Researcher: The starting design is an antibody Fv against the UPF0235 protein D5R98_06635 from Desulfonatronovibrio, possibly just one domain of it.

Target: MDFLEKIDDSTWRVRILVQPGAKNSEIQGIQENRLKVRIQARPVEGKANKDLCSFLAQAIGIRKSQLQLEKGLTSRQKSILISGVSEDLRKIFIKKYNHFN

Starting design: VH: EVQLQESGPSLVKPSQTLSLTCSVTGDSGTLTLQSWIRKFPGNKLEYMGYIYLDGDTHYHPSLKSRISITRDTSKNQHYLQLSSVTTEDTATYYCANNHLQYWGEGTLVTVSA VL: DIVLTQSPATLSVTPGDSVSLSCRASQSVKYFLHWYQQKSHESPRLLIKYAKTRVSGIPSRFSGSGSGTDFTLSINSVETEDFGMYFCQQTYTDTPTFGGGTKLEIK

In silico complex, binder last:
Amino acid sequence: MDFLEKIDDSTWRVRILVQPGAKNSEIQGIQENRLKVRIQARPVEGKANKDLCSFLAQAIGIRKSQLQLEKGLTSRQKSILISGVSEDLRKIFIKKYNHFN
Amino acid sequence: EVQLQESGPSLVKPSQTLSLTCSVTGDSGTLTLQSWIRKFPGNKLEYMGYIYLDGDTHYHPSLKSRISITRDTSKNQHYLQLSSVTTEDTATYYCANNHLQYWGEGTLVTVSA
Amino acid sequence: DIVLTQSPATLSVTPGDSVSLSCRASQSVKYFLHWYQQKSHESPRLLIKYAKTRVSGIPSRFSGSGSGTDFTLSINSVETEDFGMYFCQQTYTDTPTFGGGTKLEIK
Repeated sequence: MDFLEKIDDSTWRVRILVQPGAKNSEIQGIQENRLKVRIQARPVEGKANKDLCSFLAQAIGIRKSQLQLEKGLTSRQKSILISGVSEDLRKIFIKKYNHFN
Repeated sequence: EVQLQESGPSLVKPSQTLSLTCSVTGDSGTLTLQSWIRKFPGNKLEYMGYIYLDGDTHYHPSLKSRISITRDTSKNQHYLQLSSVTTEDTATYYCANNHLQYWGEGTLVTVSA
Repeated sequence: DIVLTQSPATLSVTPGDSVSLSCRASQSVKYFLHWYQQKSHESPRLLIKYAKTRVSGIPSRFSGSGSGTDFTLSINSVETEDFGMYFCQQTYTDTPTFGGGTKLEIK
């Protein structure tokens, strides 16, 4: 559960471990309190970050505008703010992705 | 498992409003986006629109003036309304979840006088 | 709208043949391209998501490749249960679109 942090009633922070340049994009689960995400985008600054946000939004089923990269612009360890989330969305996220607890 | 089932009339007259219901049963706790798709005679598929968990919608631009997708979370249902139908709206209508992994069985709606 | 052009429109094969189905996008959709199978009187079934990721439960004879504008669904050693329609779909834009389909039929 440490990969998600409550900021306020509608905003959460997700901690991410990114593997750029992968053959396919996928959410692999939780590792060391981070959501592990492979993305196909090459490790060119900016492209990997945009690809990560687009992929996550679709995989989770939320709008891309609800994601904002907060920390880790050049790091594989990233923090993303998720806005407009309800408790229902948080429960869905945990249920769907908590494979390595 | 998630199960989706469309219901509504199979015959609608031109100029009327087509109204369909999608009922979702089973483990719906992972659904965040609900969609309507239709298949025309001749096997052409059209993604009509979708509704997010928070109630926000997106519609195909060609349908935007005629379409409404709404939901009732207490009943695990979402709804399609398509106004001012013509014979060109004759199609099989499907509801589906996010990533279109689960589809309803589809319901044929014929628009004719 | 992003137009997805599938070719060929019809592909006639004998069970055991290996085939490739093409989907070409009018502009880049990166890897946000998905493949569906629809048999007669059934709902579509998702086979491949994000160009290359096979959905759980889909036989390993199905595989996807490509990125950008050119995508391929490959079926290695077609089985009799594989005949039907195949559609590609992009989700790169807010308005997803489908290709026109390829009919896989017995020769």

How does it sit?

Modeller: All structures and binding effects here come from prediction, not laboratory measurement. Numbering runs sequentially along each chain. Light-chain loops cover the target's helical D51, S54, F55 and Q58 and reach S25 and Q40. Heavy-chain loops lie over target G61 to R63, with D54 and D56 salt-bridging target R63, and D27 target K95.

Researcher: How would you classify binding with heavy-chain Q101E and light-chain Y31F?

Modeller: Greatly increased, by prediction, so this mutant becomes the incumbent. In CDR-L1, phenylalanine gives up tyrosine's hydrogen bonds to target S25 and D51 but adds contact with hydrophobic I39. Light-chain K30 now salt-bridges target D51, perhaps freed by the hydroxyl's removal. Heavy-chain 101 has no lasting contact either way, though neither edit is isolated.

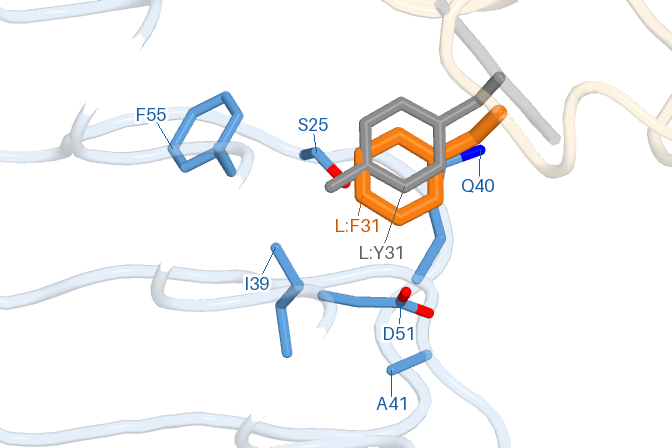
Light-chain Y31F near target S25, I39 and D51, with the old side chain gray, the new orange and target residues blue. Throughout, dashed lines are the polar contacts of just the one model drawn; the discussion ignores those that don't recur across predictions.

Researcher: What are heavy-chain N98Q and light-chain F31Y likely to do to binding?

Modeller: Likely diminish it. The restored hydroxyl bonds to target S25 and D51, but the ring leaves I39 and F55, and light-chain K30 loses its salt bridge. In CDR-H3, the longer glutamine bonds to the backbone of target A59 instead of Q58. Either edit could be responsible.

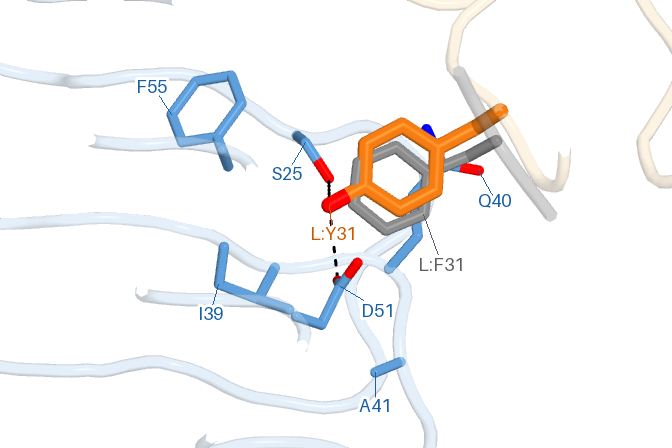
Light-chain F31Y beside target S25, I39, D51 and F55.

Researcher: Judge light-chain Y50L: does binding drop?

Modeller: Yes, predicted binding drops sharply. This CDR-L2 tyrosine rests against target F55 and hydrogen-bonds to Q58. Leucine has neither ring nor hydroxyl, which probably matters, and the mutant cannot be placed reliably.

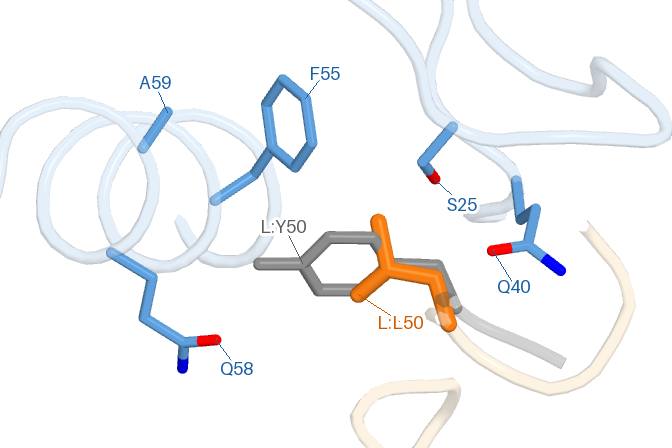
Light-chain Y50L near target F55 and Q58.

Researcher: Is the mutant with heavy-chain L53F and N98L predicted to bind more strongly?

Modeller: No, it appears to bind far more weakly, and in another orientation. CDR-H2 position 53 leaves target L89 for N49, C53 and L69. Leucine 98 lies against target S65, and its side chain cannot hydrogen-bond as asparagine can. Added bulk or lost polarity might be the cause.

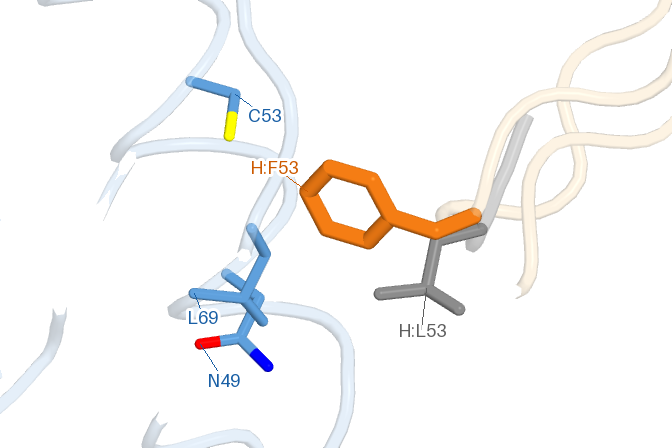
Heavy-chain L53F near target N49, C53 and L69, with the old binder overlaid on the new pose.

Researcher: Should light-chain K30R with F31Y be considered a gain in binding?

Modeller: No, it is expected to lose binding. Arginine keeps the salt bridge to target D51, while tyrosine again loses I39 and F55. Both setbacks with tyrosine suggest this site prefers a plain ring, though each involves another edit.

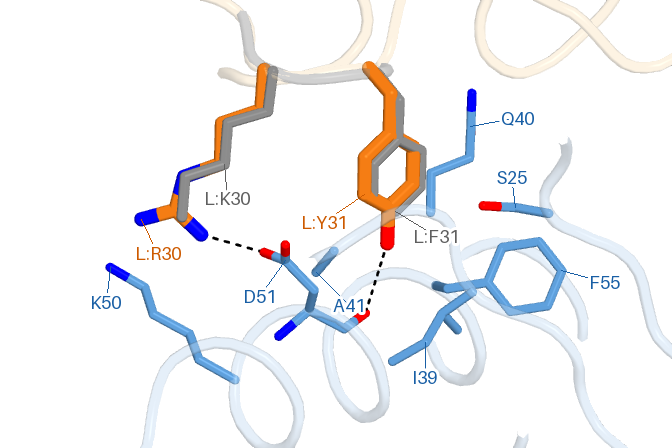
Light-chain F31Y and K30R near target I39, D51 and F55.

Researcher: How do heavy-chain L53Y and light-chain F32I stack up against the incumbent?

Modeller: Far behind it in predicted binding. The Fv docks differently, with tyrosine 53 against target C53 and L69. Light-chain F32 covers target S54, F55 and Q58, whereas isoleucine only grazes G84. A flat ring may suit that helix face better than a branched side chain.

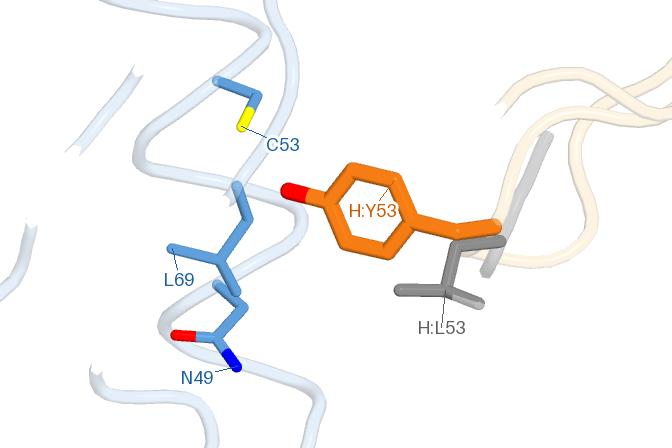
Heavy-chain L53Y near target C53 and L69, with the old binder overlaid on the new pose.

Researcher: How would you classify binding with heavy-chain L53A and light-chain A51I?

Modeller: Greatly decreased, in the prediction. Alanine loses leucine's contact with target L89, while CDR-L2 position 51 merely brushes target Q40 before and after. The Fv slips, and heavy-chain T32 leaves target I92. Leucine may be the best-fitting size at 53, but its replacements never come alone.

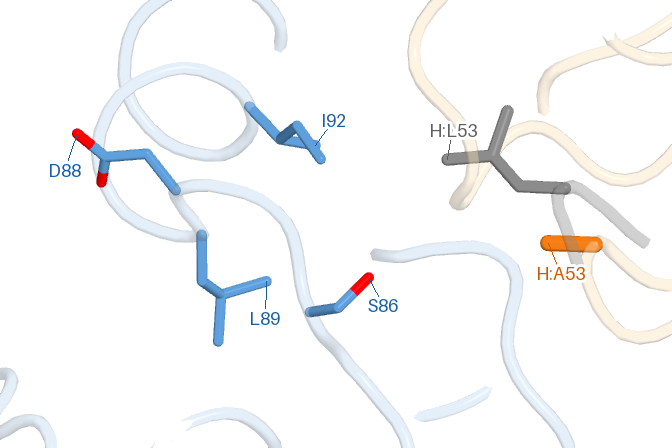
Heavy-chain L53A near target L89 and I92.

Researcher: What are heavy-chain L33E and light-chain T53D likely to do to binding?

Modeller: Likely diminish it severely, with no dependable placement emerging. In the incumbent, CDR-H1 L33 lies against target G61, and CDR-L2 T53 hydrogen-bonds to target N24 and the S25 backbone. Both become acids, which are costly to bury without a positive partner, so either might disrupt the fit.

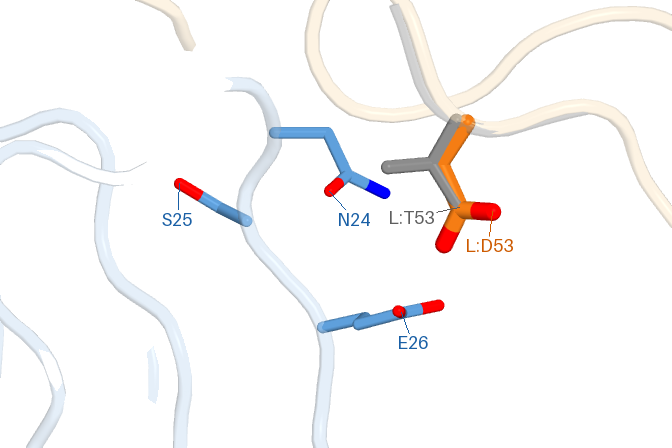
Light-chain T53D near target N24, S25 and E26, with the mutant overlaid on the earlier pose.

Researcher: Judge heavy-chain H99Q: does binding drop?

Modeller: No, predicted binding climbs, and this mutant becomes the incumbent. Glutamine stays against target Q58 but loses histidine's hydrogen bond to its backbone. Neighbouring N98 gains a bond to the target A59 backbone, while light-chain F31 leaves target F55. The flexible amide may let CDR-H3 settle better.

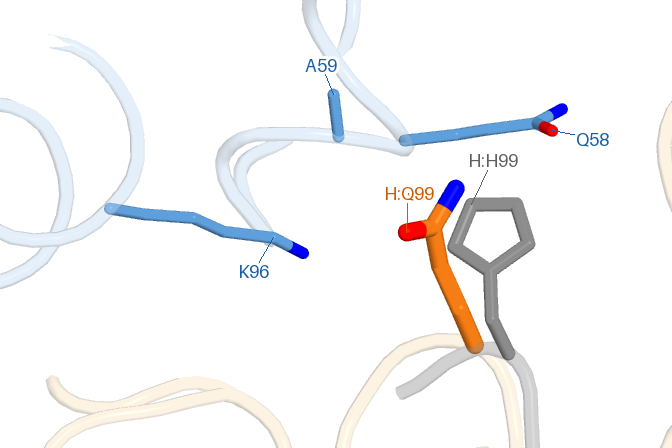
Heavy-chain H99Q beside target Q58 and A59.

Researcher: Is the mutant with heavy-chain L33I and Y52M predicted to bind more strongly?

Modeller: No, it appears to bind much more weakly. CDR-H2 Y52 spans target G61, I62 and R63, with L33 also against G61. Their replacements slide along, methionine to target K64 and isoleucine to S65, and heavy-chain N98 loses its bond to target A59. This loop seems to need shape as well as hydrophobicity.

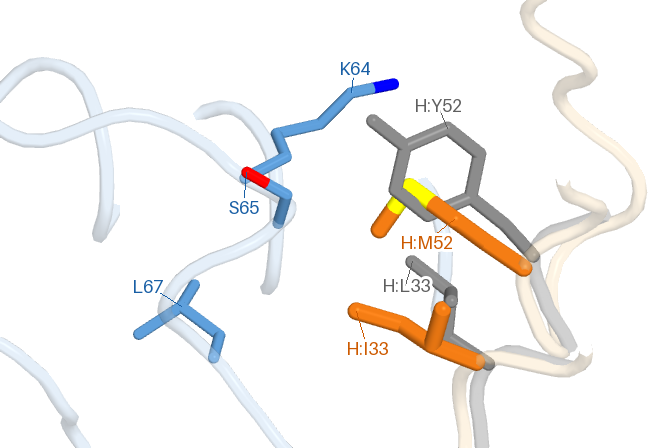
Heavy-chain Y52M and L33I near target K64, S65 and L67, with the old binder overlaid on the new pose.

Researcher: Should light-chain F31W with T91H be considered a gain in binding?

Modeller: No, it is predicted to lose binding. The Fv reorients, taking tryptophan from the patch around target I39 to G84. CDR-L3 T91 hydrogen-bonds to target Q58 through backbone and side chain, whereas histidine only skims S65. Either larger residue could crowd the original site.

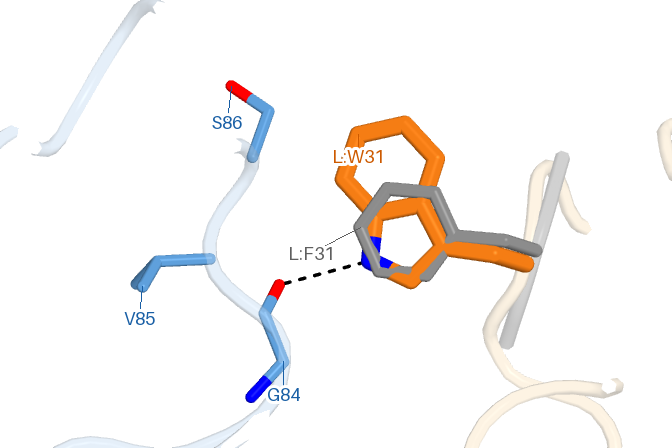
Light-chain F31W near target G84, V85 and S86, with the old binder overlaid on the new pose.

Researcher: How do heavy-chain D27Q and light-chain F31L stack up against the incumbent?

Modeller: Behind it in modelled binding. Neutral glutamine in CDR-H1 forfeits the salt bridge to target K95. Leucine hardly reaches target S25 and Q40, and loses I39 and D51. Both the missing charge and the poorer filling plausibly contribute.

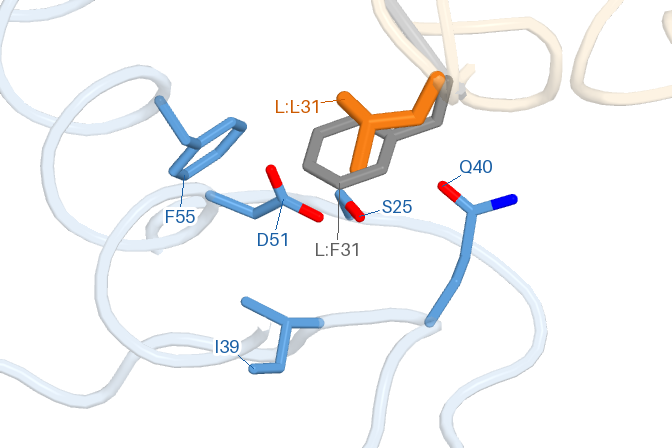
Light-chain F31L near target S25, I39, Q40 and D51.

Researcher: How would you classify binding with heavy-chain Y52F and N98Y?

Modeller: Predicted to be greatly decreased. The Fv binds in another arrangement, with phenylalanine 52 against target I92 and K96. Tyrosine 98 meets target D88 and I92, abandoning asparagine's bonds to the Q58 and A59 backbone, where a ring may not fit.

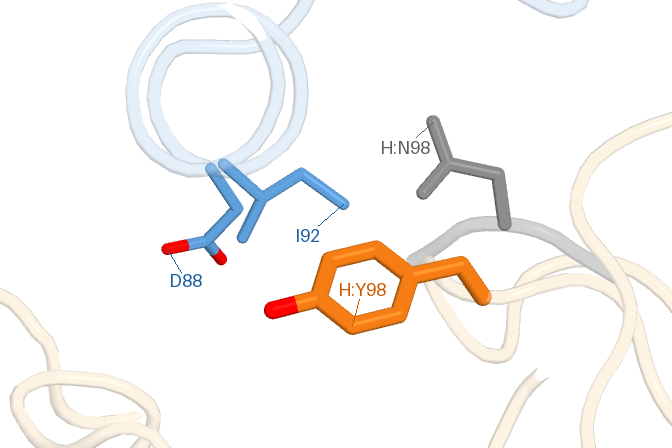
Heavy-chain N98Y near target D88 and I92, with the old binder overlaid on the new pose.

Researcher: What is heavy-chain Y52F alone likely to do to binding?

Modeller: Likely diminish it greatly. The ring keeps target I62 and R63 but loses G61, and the bonds to the target Q58 and A59 backbone pass from heavy-chain N98 to Q99. The hydroxyl seems important, yet it has no apparent hydrogen bond to the target, so the contacts explain little. This edit could also account for the previous loss.

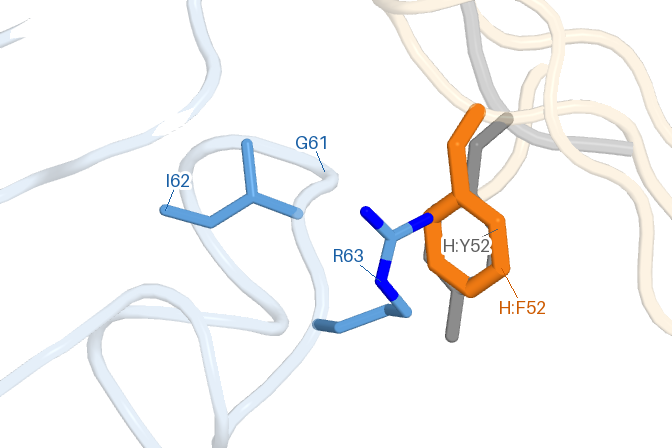
Heavy-chain Y52F beside target G61, I62 and R63.

Researcher: Judge heavy-chain G29L with light-chain K30R: does binding drop?

Modeller: No, predicted binding climbs, and both edits are kept. Arginine's broad charged group bridges target E45 as well as D51, despite lying against positive K47. Its earlier setback came alongside tyrosine 31, with no E45 bridge. CDR-H1 position 29 makes no lasting contact before or after, but could shape the loop, so credit remains uncertain.

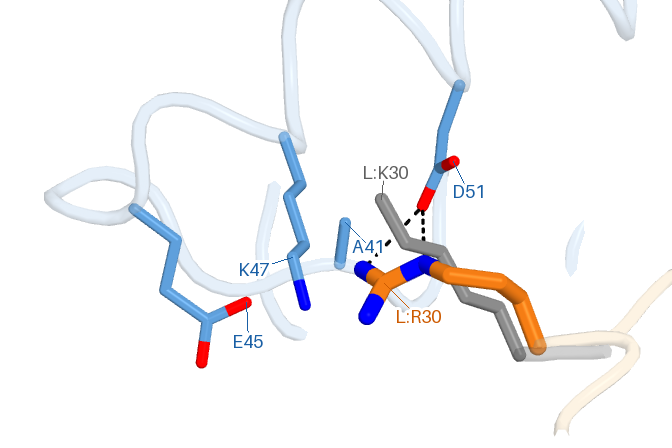
Light-chain K30R among target E45, K47 and D51.

Researcher: Which design is best overall?

Modeller: That last mutant, carrying heavy-chain G29L, H99Q and Q101E with light-chain K30R and Y31F. It is predicted to bind far better than the start, with a confidently modelled interface.

Final design: VH: EVQLQESGPSLVKPSQTLSLTCSVTGDSLTLTLQSWIRKFPGNKLEYMGYIYLDGDTHYHPSLKSRISITRDTSKNQHYLQLSSVTTEDTATYYCANNQLEYWGEGTLVTVSA VL: DIVLTQSPATLSVTPGDSVSLSCRASQSVRFFLHWYQQKSHESPRLLIKYAKTRVSGIPSRFSGSGSGTDFTLSINSVETEDFGMYFCQQTYTDTPTFGGGTKLEIK

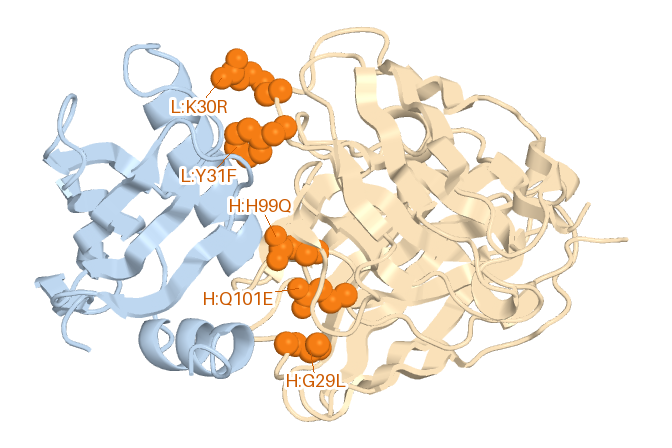
The final complex, with the target pale blue, the binder pale orange and side chains differing from the start as orange spheres.

Researcher: What does this target want from a binder?

Modeller: The predictions favor aromatic cover and hydrogen bonding around target F55 and Q58, from light-chain F32, Y50 and T91. They favor phenylalanine at light-chain 31 against target I39, and threonine at light-chain 53 beside target N24 and S25. In the heavy chain, they favor amides at 98 and 99 near target Q58 and A59, with L33, Y52 and L53 around the target's G61 to R63 loop.

Complementary charges complete the interface: light-chain R30 for target E45 and D51, heavy-chain D54 and D56 for target R63, and heavy-chain D27 for target K95.

The clearest things to avoid are light-chain Y50L and heavy-chain Y52F, each very costly alone in the predictions. Paired edits also caution against resizing heavy-chain 53 and 98 or light-chain 31, 32 and 91, and against acids at heavy-chain 33 or light-chain 53.